The target is a histidine kinase from Sediminicola, possibly a single domain of it.

Target sequence: MKEVPHLNYIRELSGGDEVLEKKFIALIKNEFPIEKEIYLENLEDKKYKDTRQMVQKLKPKLNFLGLQEGYRLALRYEEDLQYEDPKLQKEFLEILERIESYINTL

Starting nanobody, numbered sequentially along its chain: QVQLVESGGGLVQAGGSLRLSCAASRSDVFIITMGWYRQAPGKQRELVADISFFGIANYADSVKGRFTIARDNAKNTAYLQMNSLKPEDTAVYYCNAEIIGDSFDELWGQGTQVTVSS

In silico complex, binder last:
């Protein structure tokens, strides 16, 4: 079963404060596309240390959007990239594309 | 400013236990994830365990079954119970928090030495 992004964690963390909820959504919408672009450039250039750093920046957004399995995958991917092994790149990209599609509807 | 205050390290014999604590100061920031990384001399910093605001925990394979992470959201505090300690657990343990305020950001503690004698 594929995990889908959602706002339940953002809403619970914001405690029903709509202004705060909109701030959190805006932060994701502002940061995620830039981080995804840099991640892809670093991966294409096989700069695995820099790629790993971008996975670290993207990782909190997976938790924030409720992607628990995606977060665990990001932890494994970080470890693999430490040894210059990008074997999880396809799976991670699929997660990033699901996030991108979702945040564009918000 | 949010700061991380660490406690609980020290010297212990193999097979013993230690409990680490990490408390975040109160502020306008929200803490998504708290956890510990460790670094032995000459090695890279590695994840030990982390726990989300909602209580979902992740552990390094090397500590599963021996270490337990817990979080008290009311106190902005995480706890790492370390049982069945081995000499290879010897390292500086760094508390880490993923936060959101004006942006997504990350905080690190100053580190706590854990030494496990054989």

All structures and binding outcomes here were computed rather than measured.

## Trial 1: positions 98 and 104

Two CDR3 substitutions came first, Glu98 to Tyr and Phe104 to Asp. Glu98 formed a salt bridge with the target's Lys59, while Phe104 lay against its Leu27, Ile28, Glu31, Pro60, Lys61 and Phe64. Together they greatly decreased predicted affinity relative to the starting design, which remained the reference, or best design so far. No reliable pose emerged. Placing a carboxylate in a largely hydrophobic site may have been costly, as may losing the salt bridge.

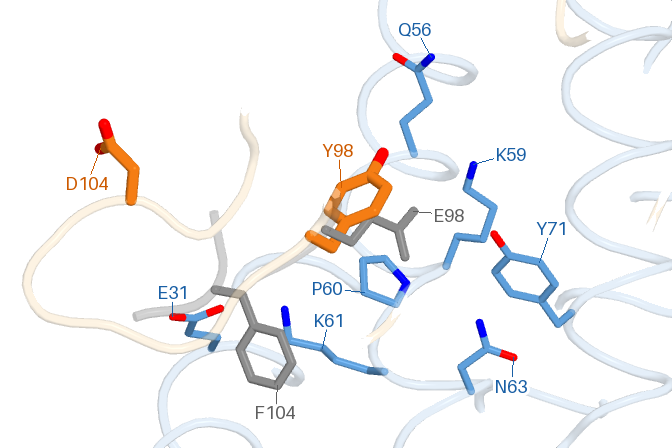
Phe104 to Asp and Glu98 to Tyr, overlaid on the earlier pose near the target's Glu31, Lys59 and Pro60, with old side chains gray, new ones orange and target residues blue. Each close-up shows one of several predicted models, with close polar atoms joined by dashes; the text counts only contacts that most of the models share.

## Trial 2: positions 32 and 102

Ile32 to Gln was paired with Asp102 to Gln. Ile32, in CDR1, touched the target's Phe64, and Asp102 formed a salt bridge with its Lys23. Here is what the pair did: it sharply lowered predicted affinity. Again the binder could not be placed with confidence. Glutamine supplies neither a hydrophobic branch nor a charge, so either loss could have mattered.

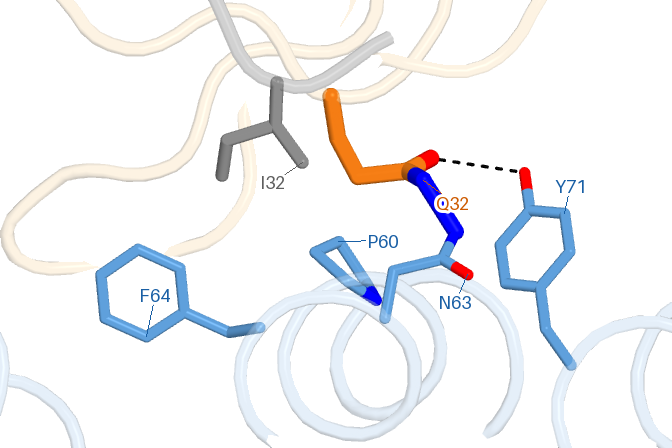
Ile32 to Gln near the target's Pro60, Asn63 and Phe64.

## Trial 3: position 30

Phe30 to His altered a CDR1 ring resting on the target's Leu13, Leu20 and Phe24. It probably left the binder holding more tightly, according to the prediction, and this variant became the reference. Histidine kept the same neighbors. Elsewhere, Phe53 reached the target's Glu12 and Gln44 lost its hydrogen bond to the target's Gln82. These contacts do not explain the gain.

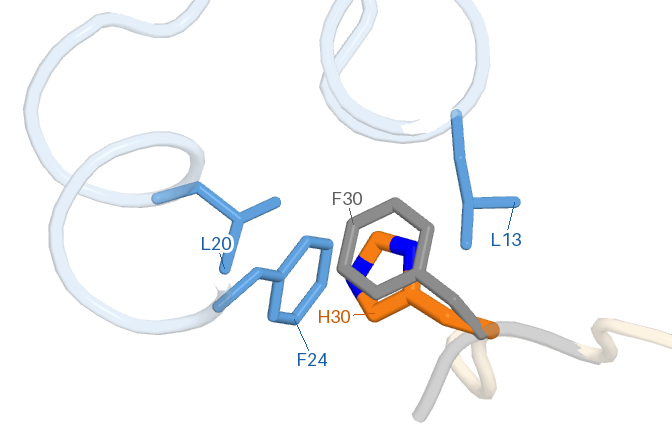
Phe30 to His beside the target's Leu13, Leu20 and Phe24.

## Trial 4: positions 33 and 101

Thr33 to Leu came with Gly101 to Leu. Thr33 hydrogen-bonded to the target's Asn63, and the Gly101 backbone to its Lys23. The changes greatly decreased predicted affinity. Leu33 traded its predecessor's bond for contact with the target's Tyr71. Leu101 kept the backbone bond, but neighboring Ile100 came off the target's Leu27, hinting that replacing the flexible glycine disturbed CDR3.

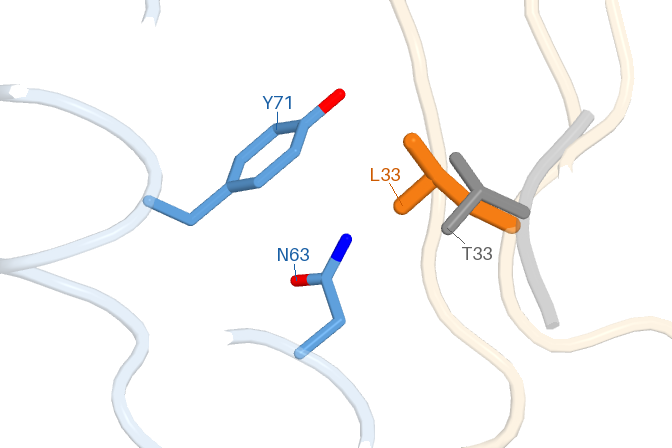
Thr33 to Leu near the target's Asn63 and Tyr71.

## Trial 5: positions 52 and 54

In CDR2, Ser52 to Asn accompanied Phe54 to Leu. Ser52 only grazed the target's Asn63, while Phe54 lay on its Tyr9 and Glu12. The pair raised predicted affinity and was carried into the reference. Leu54 retained both contacts, and Asn52 touched the target's Tyr9 and hydrogen-bonded to its Asn63 and Gln68. Thr33 lost its bond, but the Ile32 and Phe53 backbones gained bonds to that same Tyr9. This richer network plausibly helped, though neither substitution was tested alone.

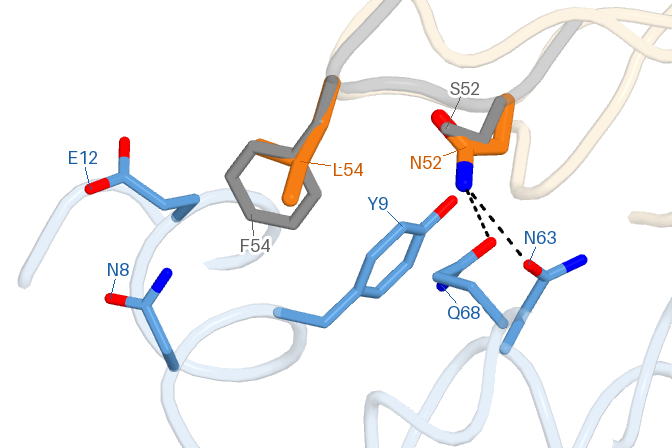
Phe54 to Leu and Ser52 to Asn among the target's Tyr9, Glu12, Asn63 and Gln68.

## Trial 6: positions 98, 102 and 104

The substitutions were Glu98 to Gln, Asp102 to Phe and Phe104 to His. The two acids paired with the target's Lys59 and Lys23, and Phe104 occupied the site around its Leu27, Ile28 and Phe64. The variant was predicted to bind much less tightly. Both salt bridges vanished, and His104 touched only the target's Glu31, with which it formed a hydrogen bond. That bond probably could not repay the lost charge pairing and hydrophobic burial.

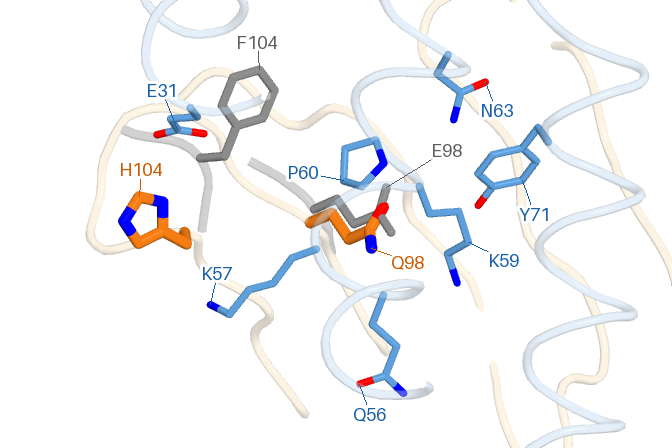
Phe104 to His and Glu98 to Gln near the target's Glu31, Lys59 and Pro60.

## Trial 7: positions 50, 58 and 101

This trial combined Asp50 to Pro, Asn58 to Arg and Gly101 to Asp. Asp50 hydrogen-bonded to the target's Tyr71, Asn58 touched its Leu75, and the Gly101 backbone bonded to its Lys23. The changes greatly decreased predicted affinity. Asp101 kept its backbone bond, but Pro50 lost the tyrosine bond and may have strained its strand. Arg58 gained a salt bridge with the target's Glu69, yet sat close to its Arg72, where like charges probably repelled.

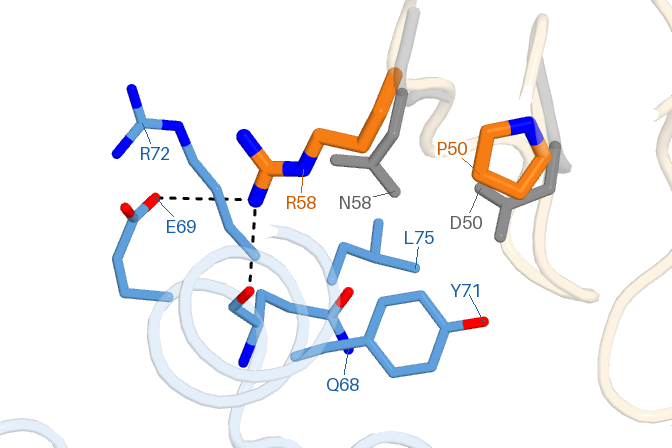
Asn58 to Arg and Asp50 to Pro near the target's Glu69, Tyr71, Arg72 and Leu75.

## Trial 8: position 57

Ala57 to Thr changed a CDR2 residue with no persistent target contact. It kept predicted affinity about the same and was not retained. Threonine merely brushed the target's Arg72, suggesting a peripheral position.

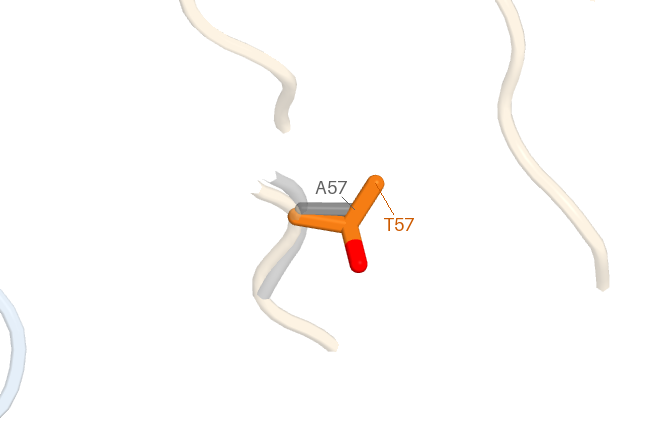
Ala57 to Thr, with no target residue close enough to draw.

## Trial 9: positions 33, 53 and 106

Thr33 to Leu returned, now with Phe53 to Ala and Glu106 to Ser. Thr33 by this point only skimmed the target's Asn63 and Tyr71, Phe53 covered its Tyr9, Glu12 and Leu13, and Glu106 had no steady partner. The variant was predicted to bind more tightly and became the reference.

Leu33 nestled against the target's Pro60, Asn63 and Tyr71, while Ala53 kept its contact and backbone bond with the target's Tyr9. Ser106 stayed uninvolved. Unlike in trial 4, Gly101 was intact and Asn52 already bonded to the target's Asn63, so leucine may have added packing at little cost. Its own contribution was not isolated.

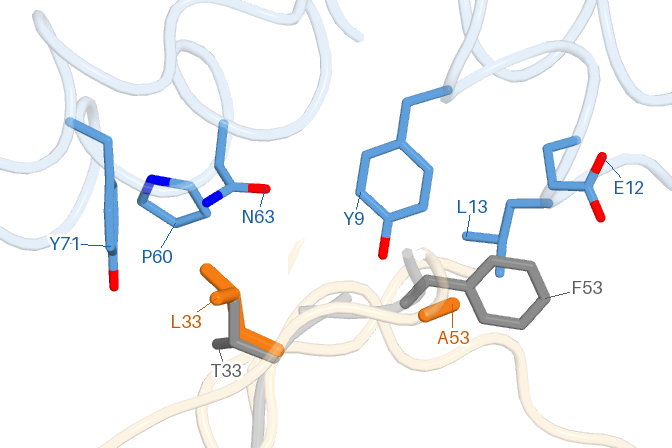
Phe53 to Ala and Thr33 to Leu near the target's Tyr9, Pro60, Asn63 and Tyr71.

## Trial 10: positions 32, 53 and 54

Ile32 to Val, Ala53 to Leu and Leu54 to Phe were made together. All three old residues touched the target's Tyr9, with Ile32 also reaching its Phe64 and Leu54 its Glu12. The changes decreased predicted affinity. Those contacts survived and Leu53 added the target's Glu12 and Leu13, although Phe104 lost the target's Leu27. The local contacts offer no clear explanation, but touching more residues did not ensure a better prediction.

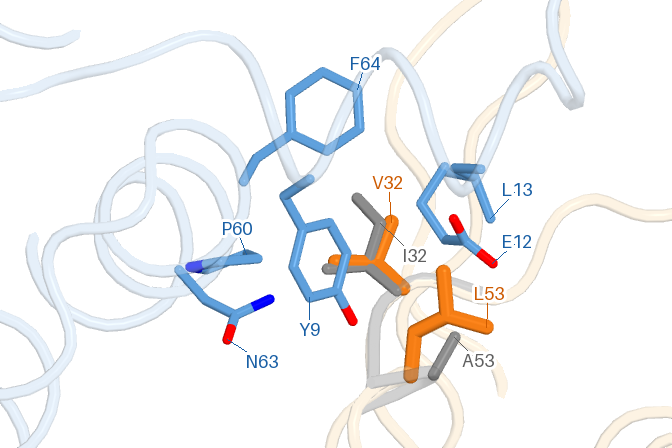
Ile32 to Val and Ala53 to Leu near the target's Tyr9, Glu12, Leu13 and Phe64.

## Trial 11: positions 100 and 103

Ile100 to Tyr was joined by Ser103 to Val. Ile100 sat against the target's Phe24, Leu27 and Phe64, whereas Ser103 lightly brushed its Leu27 and Glu31. The pair sharply lowered predicted affinity. Val103 stayed marginal, Tyr100 lost the target's Phe64, and His30 lost the target's Leu13. The bulky phenol may have fitted this hydrophobic patch poorly.

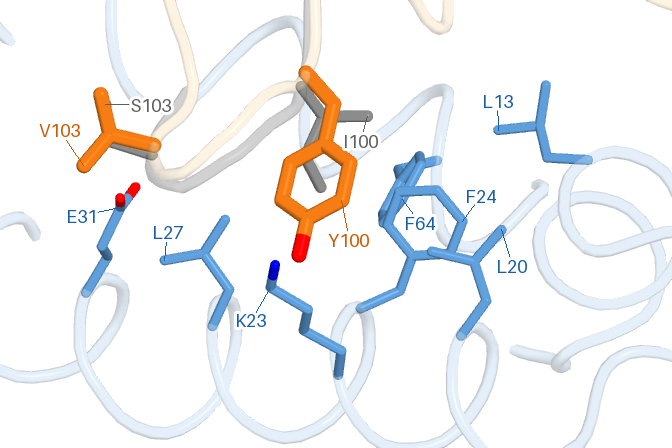
Ile100 to Tyr and Ser103 to Val near the target's Phe24, Leu27, Glu31 and Phe64.

## Trial 12: positions 100 and 103

The same well-packed isoleucine and marginal serine were changed again, Ile100 to Leu and Ser103 to Pro. The prediction left the binder holding far less tightly. Leu100 kept the target's Phe24 but exchanged its Leu27 and Phe64 for Leu20, and the Asp102 salt bridge broke. As with tyrosine, shape may have mattered more than hydrophobicity alone, although proline could also have distorted the loop.

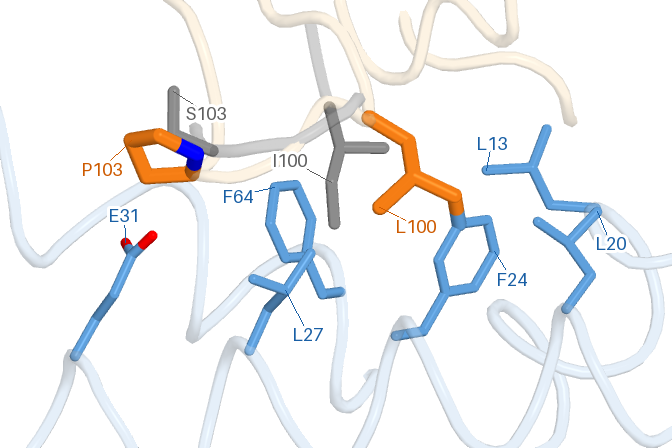
Ile100 to Leu and Ser103 to Pro near the target's Leu20, Phe24, Leu27 and Phe64.

## Trial 13: positions 30, 57 and 101

His30 to Tyr came with Ala57 to Thr and Gly101 to Leu. His30 touched the target's Leu13, Leu20 and Phe24, Ala57 had no steady partner, and Gly101 now just grazed the target's Lys23 and Leu27. The changes decreased predicted affinity. Tyr30 lost the target's Leu13. Leu101 made a backbone bond to the target's Lys23, but Asp102 lost its salt bridge and Ile100 again left the target's Leu27. Since Thr57 had been neutral earlier, the other two substitutions were likelier causes.

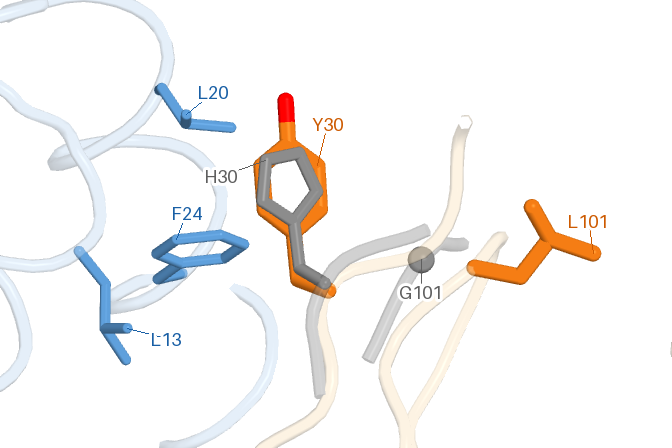
His30 to Tyr and Gly101 to Leu, with the target's Leu13, Leu20 and Phe24.

## Trial 14: positions 31, 52 and 102

The substitutions were Ile31 to Asp, Asn52 to His and Asp102 to Val. Ile31 skimmed the target's Tyr9 and Leu13, Asn52 hydrogen-bonded to its Asn63, and Asp102 paired with its Lys23. Together they sharply lowered predicted affinity. Asp31 remained peripheral, His52 touched the target's Asn63 without bonding, and Val102 could form no salt bridge. Ile32 also lost its backbone bond to the target's Tyr9. Losing polar anchors across all three loops probably added up.

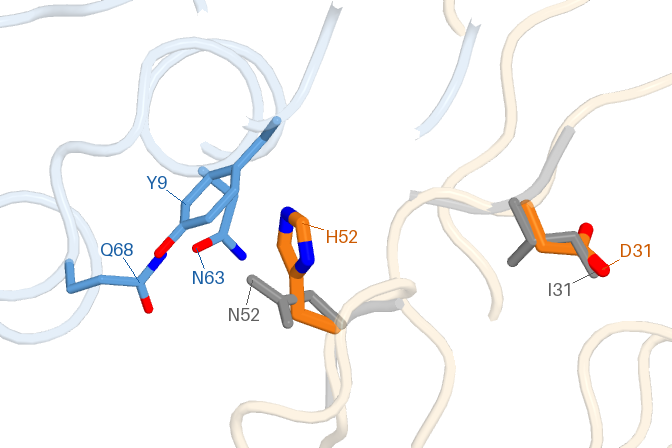
Asn52 to His and Ile31 to Asp, with the target's Tyr9, Asn63 and Gln68.

## Trial 15: positions 52, 101 and 103

Asn52 to Asp was combined with Gly101 to Leu and Ser103 to Arg. Asn52 engaged the target's Tyr9 and Asn63, while the other two lay loosely by its Leu27. The variant was expected to bind less tightly. Asp52 preserved both contacts and Arg103 stayed marginal. Despite a backbone bond from Leu101, Asp102 lost its salt bridge and Ile100 left the target's Leu27. That last loss accompanied every Leu101 variant, suggesting the loop was better seated with glycine.

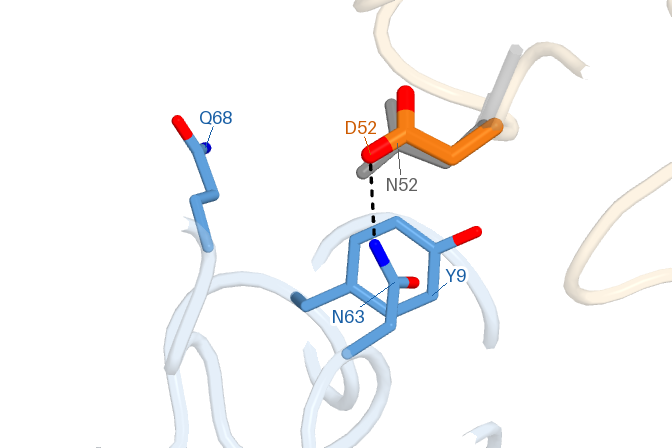
Asn52 to Asp beside the target's Tyr9, Asn63 and Gln68.

## Trial 16: positions 50, 52 and 103

Asp50 to Ile accompanied Asn52 to Asp and Ser103 to Ala. Asp50 hydrogen-bonded to the target's Tyr71, Asn52 bonded to its Asn63, and Ser103 brushed its Leu27 and Glu31. The changes decreased predicted affinity. Ala103 remained marginal and Asp52 added a bond to the target's Gln68, but Ile50 hardly reached the target's Tyr71 and Asn58 lost contact with it too. As with Pro50, the missing hydrogen bond was a plausible cost.

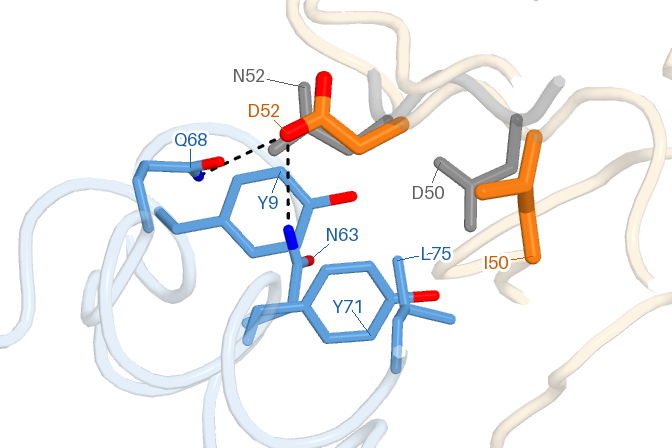
Asn52 to Asp and Asp50 to Ile near the target's Asn63, Gln68 and Tyr71.

## What the predictions favor

The best design came from trial 9 and carried Phe30 to His, Thr33 to Leu, Ser52 to Asn, Phe53 to Ala, Phe54 to Leu and Glu106 to Ser. It was predicted to bind far better than the start, with a confidently modelled interface.

Final sequence: QVQLVESGGGLVQAGGSLRLSCAASRSDVHIILMGWYRQAPGKQRELVADINALGIANYADSVKGRFTIARDNAKNTAYLQMNSLKPEDTAVYYCNAEIIGDSFDSLWGQGTQVTVSS

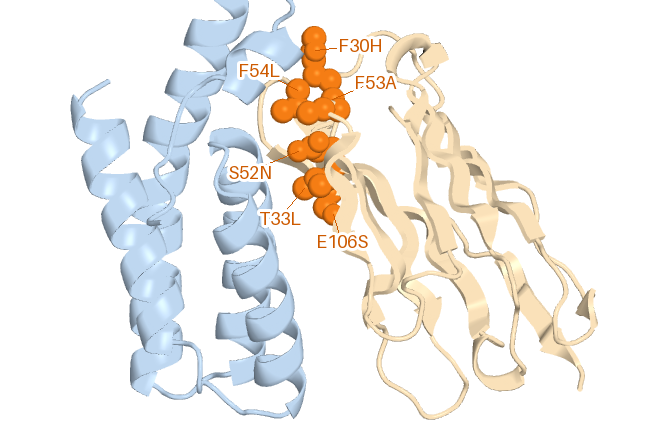
The final complex, with the target pale blue, the binder pale orange and side chains that differ from the start as orange spheres.

Most substitutions were tested in groups, so individual preferences are inferences. In CDR3, the predictions favor branched Ile100 and aromatic Phe104 on the target's hydrophobic patch around Leu27 and Phe64, flexible Gly101, and acidic Asp102 facing the target's Lys23. Glu98 is worth keeping, although the final model showed it only against the target's Pro60, with the binder's Tyr37 bonding to the target's Lys59.

In CDR1, they favor compact His30 on the target's Leu13, Leu20 and Phe24, hydrophobic Ile32 against its Tyr9 and Phe64, and Leu33 against its Pro60 and Tyr71. In CDR2, they favor hydrogen bonds from Asp50, Asn52 and Asn58 to the target's Tyr71, Asn63 and Arg72 respectively, with the smaller Ala53 and Leu54 beside its Tyr9.

The predictions argue against polar replacements for Ile32 or Phe104, reshaping Ile100, adding a side chain at 101, removing the acids at 50 or 102, and placing a positive charge beside the target's Arg72.